A nanobody interface with a DUF5619 domain-containing protein

A histidine projecting from a helix, next to a run of aliphatic side chains and a β-strand, marked the site on this target, a bacterial DUF5619 domain-containing protein. All structures and outcomes described here reflect how a computational model judged the interface, and none was measured in the laboratory.

Target sequence: MQTLHLDAAELGLDFDTSLKLANHIAEHLLGSAMLLSFYDRDRNLESPAGVSECHQGCATPGWVDYAANRGGTLMVNFGQGRFVFCYMPLD

Starting nanobody: EVQLVESGGGLVQPGRSLTLSCAASGFTFRDAFAGWYRQAPGKQRELVAAIIGLVTIYADSVKGRFTISRDNAKNSIYLQMNSLRPEDTALYYCAASRLSSPHEKYWGQGTQVTVSS

Backbone model:
């Protein structure tokens, strides 16, 4: 899964604005894309919630593994993990 | 007619630096999603870095080593590549789309970067 890092800290983006920008980036890169999972550090909120797909000694969050196991190809990372969005191409 | 023209490629030793440039005609980078892609032999083309407004975007493999910038007066974007590795060897493409038409991409011809001892 390719990870992109966005340097936008000085812009003060909130979650909703960051999601809109991430969707635009995903559309540009993948064409039609589906959001598979996300993480919001400010709210300590992950989607899907409570996913445990990690193996013994794993360092990968469940919401990341969830996307990777379902065809996720793109991860968009704002603010060094503040907001993270995982996408798959639809075609 | 839109033209994107890359320059600055070449052969360099590992650990050295190179600067790529892309000048546009018939197209304005100020109002664009613009960036650099690369393709190594036998591999798929991948995004390296991009700029949209004040936001810069980097692939994980180049974060901290590469810097994208835009000069609106010269209608150009640049890729500063530091600490080059053999894995960075590829054909580098300038690409852009207008914010109003994100699916309509324009591509340059590519400039070769080779990192070898």
């Amino acid at each position: 899964m390719q990870t992109l890092h966005l340097d936008a800290a000085e812009l003060g983006l909130d979650f909703d604005t960051s999601l809109k920008l991430a969707n635009h980036i995903a559309e540009h890169l993948l064409g039609s894309a589906m959001l598979l999972s996300f993480y919001d550090r400010d709210r300590n909120l992950e989607s899907p919630a409570g996913v445990s797909e990690c193996h013994q000694g794993c360092a990968t969050p469940g919401w990341v593994d969830y996307a990777a196991n379902r065809g996720g190809t793109l991860m968009v990372n704002f603010g060094q993990g503040r907001f993270v969005f995982c996408y798959m191409p639809l075609d | 007619e839109v033209q994107l023209v890359e320059s600055g490629g070449g052969l360099v030793q590992p650990g050295r630096s190179l600067t790529l440039s892309c000048a546009a005609s018939g197209f304005t980078f100020r109002d664009a999603f613009a960036g650099w892609y690369r393709q190594a032999p036998g591999k798929q083309r991948e995004l390296v870095a991009a700029i949209i407004g004040l936001v810069t975007i980097y692939a994980d493999s180049v974060k901290g080593r590469f810097t994208i910038s835009r000069d609106n007066a010269k209608n150009s974007i640049y890729l500063q590549m530091n600490s080059l590795r053999p894995e960075d060897t590829a054909l580098y493409y300038c690409a852009a789309s207008r914010l109003s038409s994100p699916h309509e991409k324009y591509w340059g011809q590519g400039t070769q970067v080779t990192v070898s001892s």

Numbering is sequential along each chain and follows no antibody scheme. Every residue cited up to position 32 is the target's, and every one from 33 onward is the binder's. At the outset the histidine, His28, formed hydrogen bonds with the binder's Tyr37, Ser97 and Lys105 and lay against Phe33. CDR2 paired with the target strand and covered the nonpolar surface beside it.

Tyrosine in place of Ser97, in CDR3, was predicted to be harmful. The serine had hydrogen-bonded to the target's His28, whereas the mutant could not be placed reliably. A bulky ring may not have fitted where a small hydroxyl did.

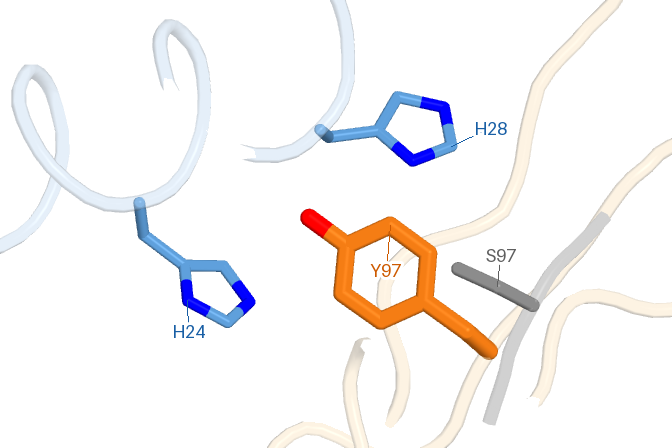
Tyrosine in place of Ser97 near target His24 and His28, with the old side chain gray, the new one orange and target residues blue. Dashes in these pictures mark polar contacts in a single prediction; the text counts only contacts that most of the models share.

With threonine in place of Phe33, in CDR1, the modelled interface deteriorated sharply. The phenyl ring had rested on the target's Ile25 and His28, and no dependable binding mode emerged without it. A short, polar side chain probably could not cover that part of the helix.

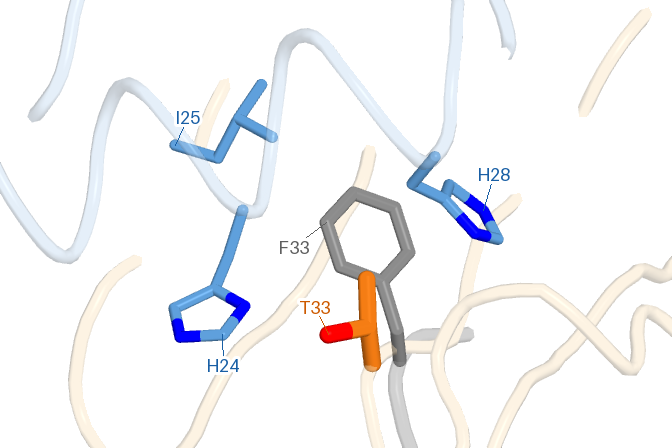
Threonine in place of Phe33, with target His24, Ile25 and His28.

Valine in place of Phe33, leucine in place of Val55 and aspartate in place of Ile57 were together predicted to be very harmful. In CDR2, Val55 had touched the target's Leu6, Ala8 and Leu21, and Ile57 its Leu4, Leu6 and Ile25. The mutant's position was uncertain. Burying a carboxylate there would plausibly be costly, though the phenyl ring was also gone.

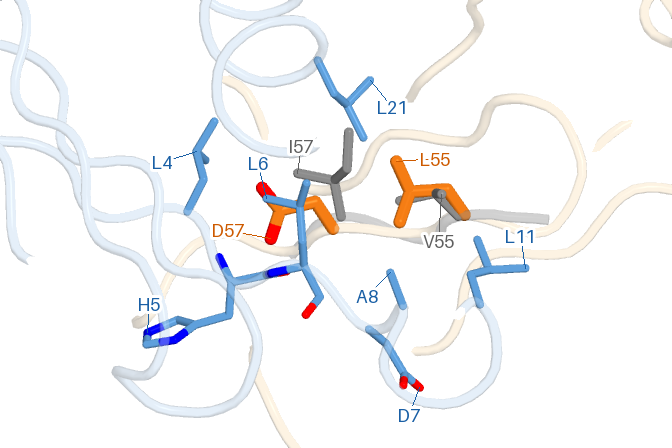
Leucine in place of Val55 and aspartate in place of Ile57, overlaid on the reference pose near target Leu4, Leu6, Ala8 and Leu21.

Threonine in place of Ile52, lysine in place of Thr56 and lysine in place of His103 improved the modelled interface, and this mutant replaced the starting design as the reference. Position 52 lost contact with the target's Leu21, while position 56 kept its backbone bond to Asp7. Lys103, in CDR3, stayed against Gly31 but hydrogen-bonded to Ser32 instead of Glu27. Elsewhere, Phe33 reached Leu29, Leu99 met His24, and Pro102 settled against His28 as Lys105 stopped leaning on it. No single mutation could be credited.

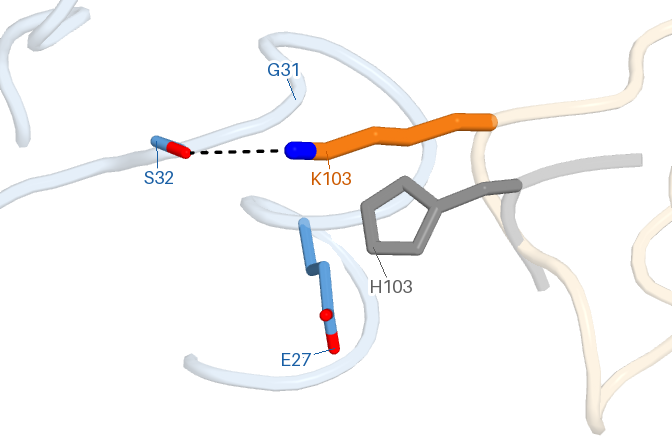
Lysine in place of His103, with target Glu27, Gly31 and Ser32.

Arginine in place of Lys56 was predicted to be harmless but brought no gain, so lysine stayed. Both bonded to the target's Asp7 through the main chain, an interaction that needs no particular side chain.

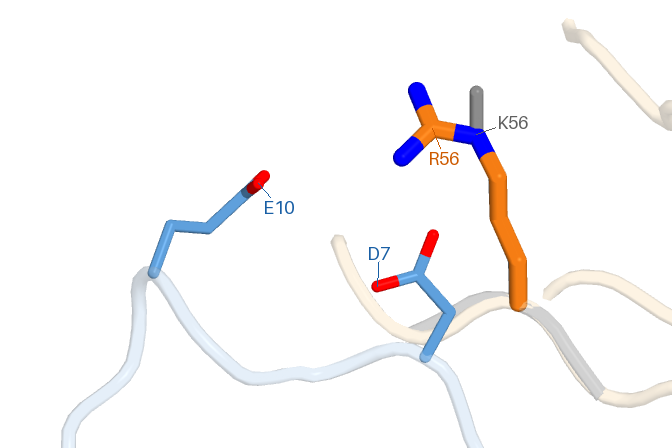
Arginine in place of Lys56, with target Asp7 and Glu10.

Glutamate in place of Tyr58, in CDR2, left the modelled interface about as good as before and was not retained. Backbone pairing with the target's His5 survived, suggesting that the ring mattered little, although the Lys56–Asp7 bond and Leu99–His24 contact disappeared.

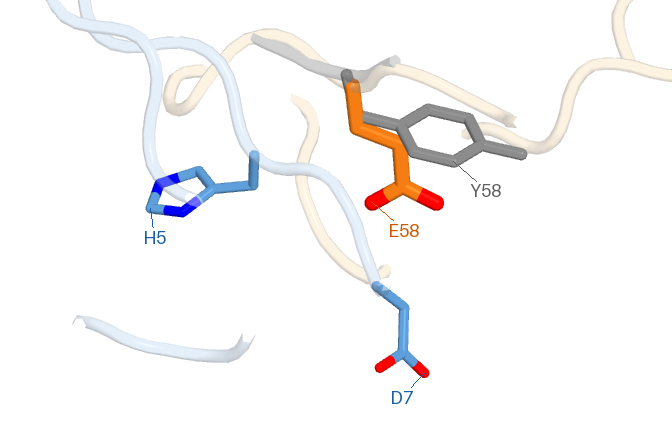
Glutamate in place of Tyr58, with target His5 and Asp7.

Valine in place of Ala59 was predicted to be neutral, and the reference stood. Either residue only grazed the target strand from Gln2 to His5. The Leu47–Gln2 and Asp60–Thr3 backbone bonds and the Leu99–His24 contact were lost without evident cost.

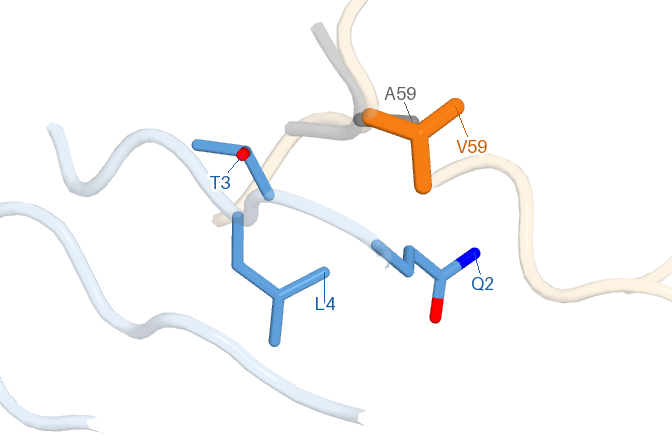
Valine in place of Ala59, with target Gln2, Thr3 and Leu4.

With methionine in place of Lys56, leucine in place of Ser97 and threonine in place of Pro102, the modelled interface deteriorated greatly. The old residues had engaged the target's Asp7, Glu27 and His28, but the mutant had no trustworthy placement. Leucine cannot reproduce the serine's hydrogen bond to His28, which was one possible cause.

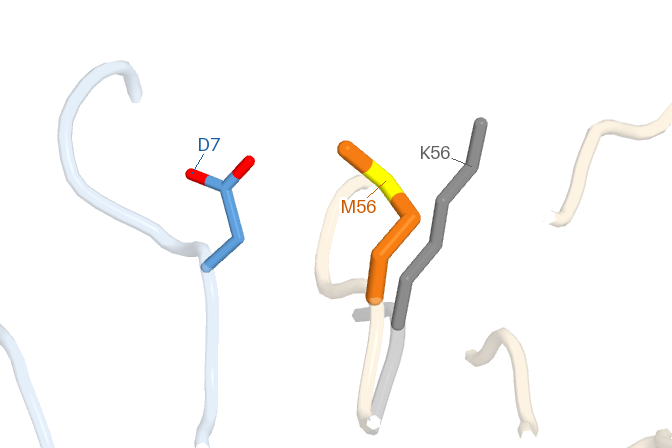
Methionine in place of Lys56, with target Asp7.

Isoleucine in place of Phe33 was predicted to be harmful. It still touched the target's Ile25 and His28 but fell short of Leu29, and new Lys103–Glu27 and Lys105–His28 contacts did not compensate. Hydrophobicity alone seemed insufficient without the ring's shape and reach.

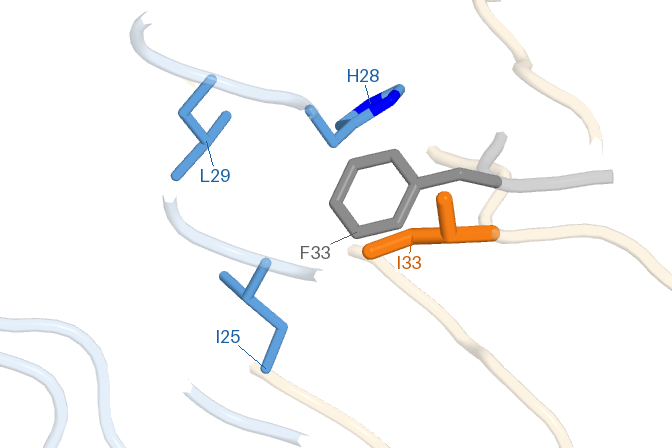
Isoleucine in place of Phe33, with target Ile25, His28 and Leu29.

Valine in place of Ile57 caused the modelled interface to deteriorate. Shorter by a carbon, it kept the target's Leu4 and Leu6 but lost Ile25, probably leaving that helix residue too poorly covered in this background.

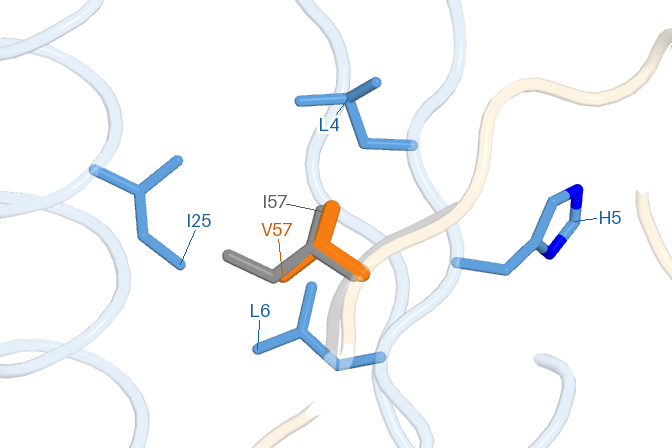
Valine in place of Ile57, with target Leu4, Leu6 and Ile25.

Asparagine in place of Leu99, in CDR3, was predicted to be helpful and entered the reference. Leucine had merely rested against the target's His24, whereas asparagine kept that contact and hydrogen-bonded to both His24 and His28. An amide can donate and accept hydrogen bonds, which likely suited the imidazole rings.

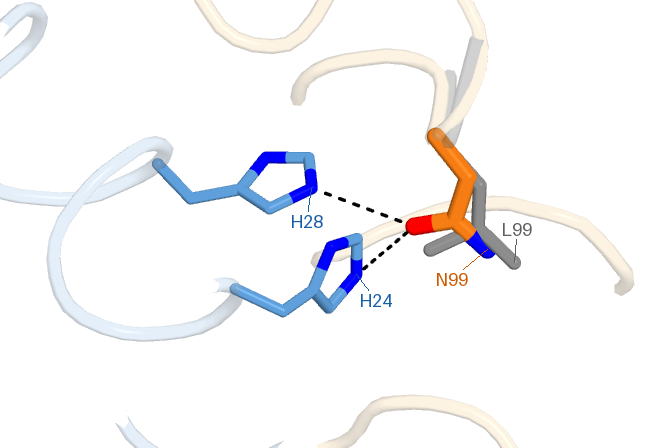
Asparagine in place of Leu99, with target His24 and His28.

A mutant with tryptophan in place of Phe33 and leucine in place of both Val55 and Ile57 showed severe deterioration of the modelled interface. Trp33 retained the phenylalanine's partners, Leu55 exchanged the target's Leu6 for Ala8 while keeping Leu21, and Leu57 lost Leu4. Since all remained hydrophobic, poor steric fit was the likelier cause, though it could not be traced to one position.

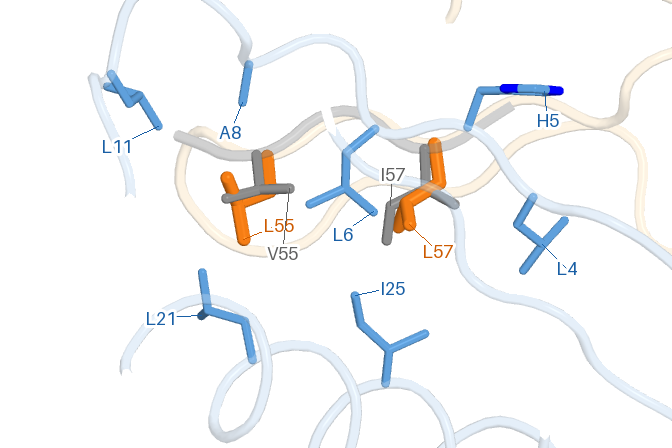
Leucine in place of Val55 and Ile57, with target Leu4, Leu6, Ala8, Leu21 and Ile25.

Isoleucine in place of Thr52, a return to the starting residue, improved the modelled interface and was carried forward. Threonine had only brushed the target's His24, while isoleucine lay against Ile25. This nonpolar contact apparently outweighed the loss of the Asp60–Thr3 backbone bond and of Asn99's interactions with His24.

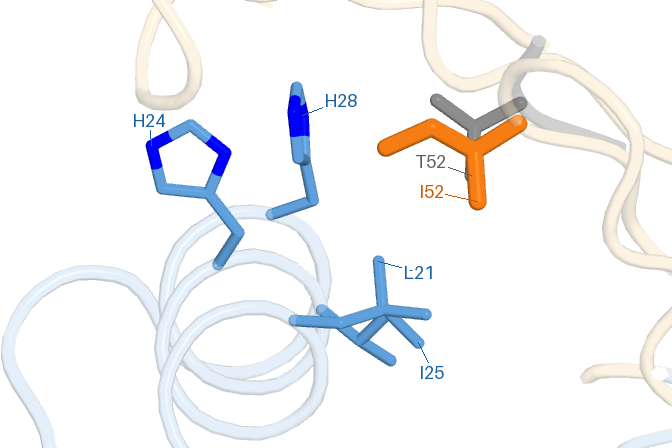
Isoleucine in place of Thr52, with target Leu21, His24, Ile25 and His28.

Valine in place of Ile52, glutamate in place of Ser97 and threonine in place of Asn99 were jointly predicted to be very harmful. Val52 made no lasting contact, and Thr99 scarcely reached the target's His28. Glu97 still bonded to His28 and also pressed against it, but Lys105 lost its bond to that residue's backbone, and Lys103 left Gly31 and Ser32. The longer glutamate may have displaced CDR3, although its effect was not isolated.

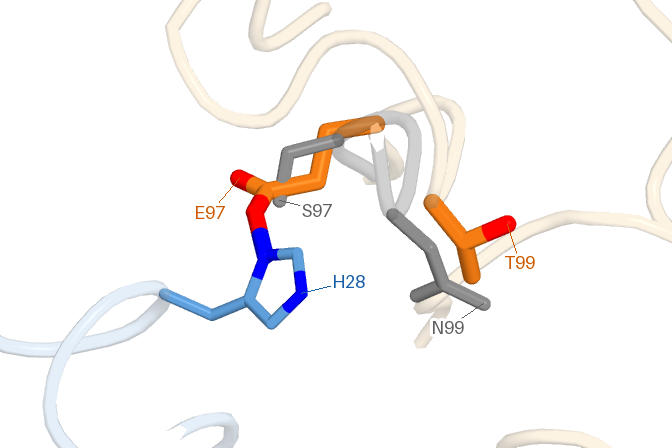
Glutamate in place of Ser97 and threonine in place of Asn99, with target His28.

Valine in place of Ile57, repeated on the newer reference, was predicted to be harmless, though it was not adopted. As before, it kept the target's Leu4 and Leu6 and lost Ile25. The binder's Ile52 now also covered Ile25, which may explain why the same loss was tolerated.

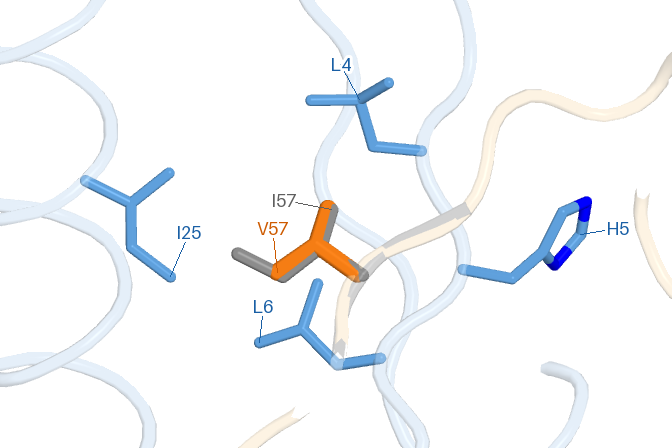
Valine in place of Ile57, with target Leu4, His5, Leu6 and Ile25.

With leucine in place of Phe33, threonine in place of Ala59 and glutamine in place of Asn99, the modelled interface deteriorated. Leu33 missed the target's Leu29, and Gln99 lay against His24 instead of bonding to His28. Thr59 gained a hydrogen bond to Gln2, Tyr37 engaged His28 and Leu29, and Pro102 reached His24, but these additions seemingly could not offset the losses.

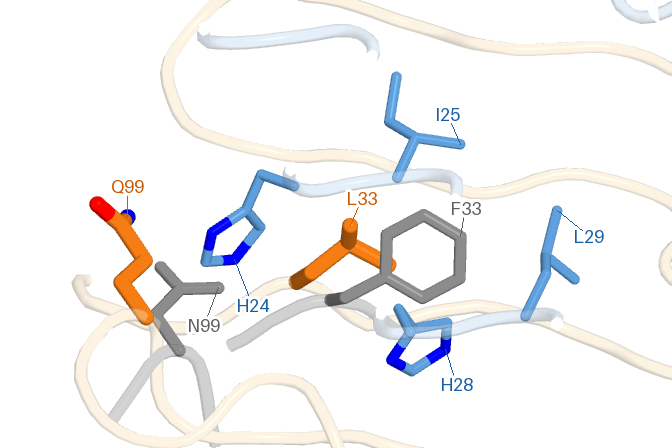
Leucine in place of Phe33 and glutamine in place of Asn99, with target His24, Ile25, His28 and Leu29.

Tyrosine in place of Pro102 was predicted to be harmful. It kept the target's Glu27 and His28 and added Gly31, and the Asp60–Thr3 bond returned. However, Lys103 lost Gly31 and Ser32, and Asn99 traded its side-chain bond to His28 for backbone-mediated bonds with His24 and His28. Proline's rigidity may have held its neighbours in position.

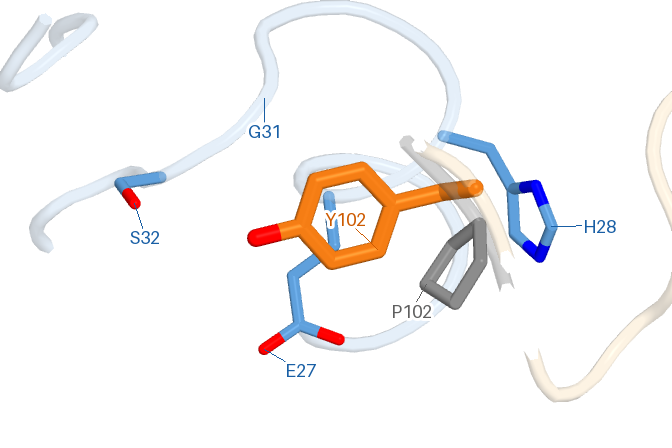
Tyrosine in place of Pro102, with target Glu27, His28, Gly31 and Ser32.

The best design was therefore the reference with Ile52 restored, which differed from the start by lysine in place of Thr56, asparagine in place of Leu99 and lysine in place of His103. Its modelled interface was greatly improved over the starting one, though predicted with only moderate confidence.

Final nanobody: EVQLVESGGGLVQPGRSLTLSCAASGFTFRDAFAGWYRQAPGKQRELVAAIIGLVKIYADSVKGRFTISRDNAKNSIYLQMNSLRPEDTALYYCAASRNSSPKEKYWGQGTQVTVSS

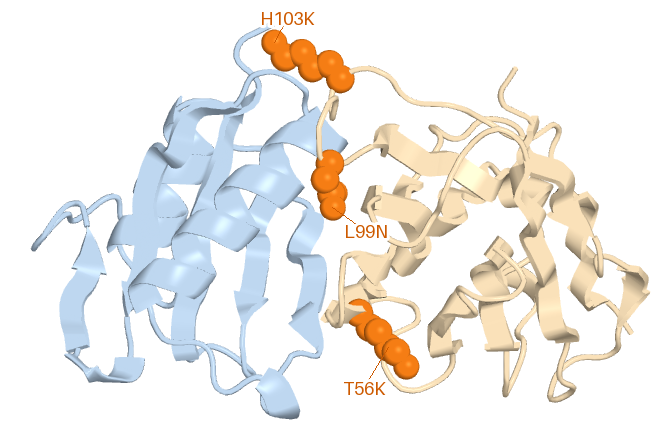
The final complex, with the target pale blue, the binder pale orange and side chains that differ from the start as orange spheres.

Overall, the predictions favored a binder that combined closely fitted nonpolar side chains with compact polar ones around the target's His28. Phenylalanine at 33 spanned Ile25, His28 and Leu29, while Ile52, Val55 and Ile57 covered the aliphatic surface between helix and strand. Valine at 57 was tolerated only in the background containing Ile52 and Asn99. Positions 56 and 58 paired with the strand through their backbones and accepted other side chains. In CDR3, the favored set was Ser97 and Asn99 bonding to His28, proline at 102, and Lys103 beside Gly31 and Ser32, though that lysine was never tested alone. The predictions argued against smaller residues at 33 and bulk at 97 or 102 and, on the weaker evidence of combined mutations, against charge or altered branching in the nonpolar part of CDR2.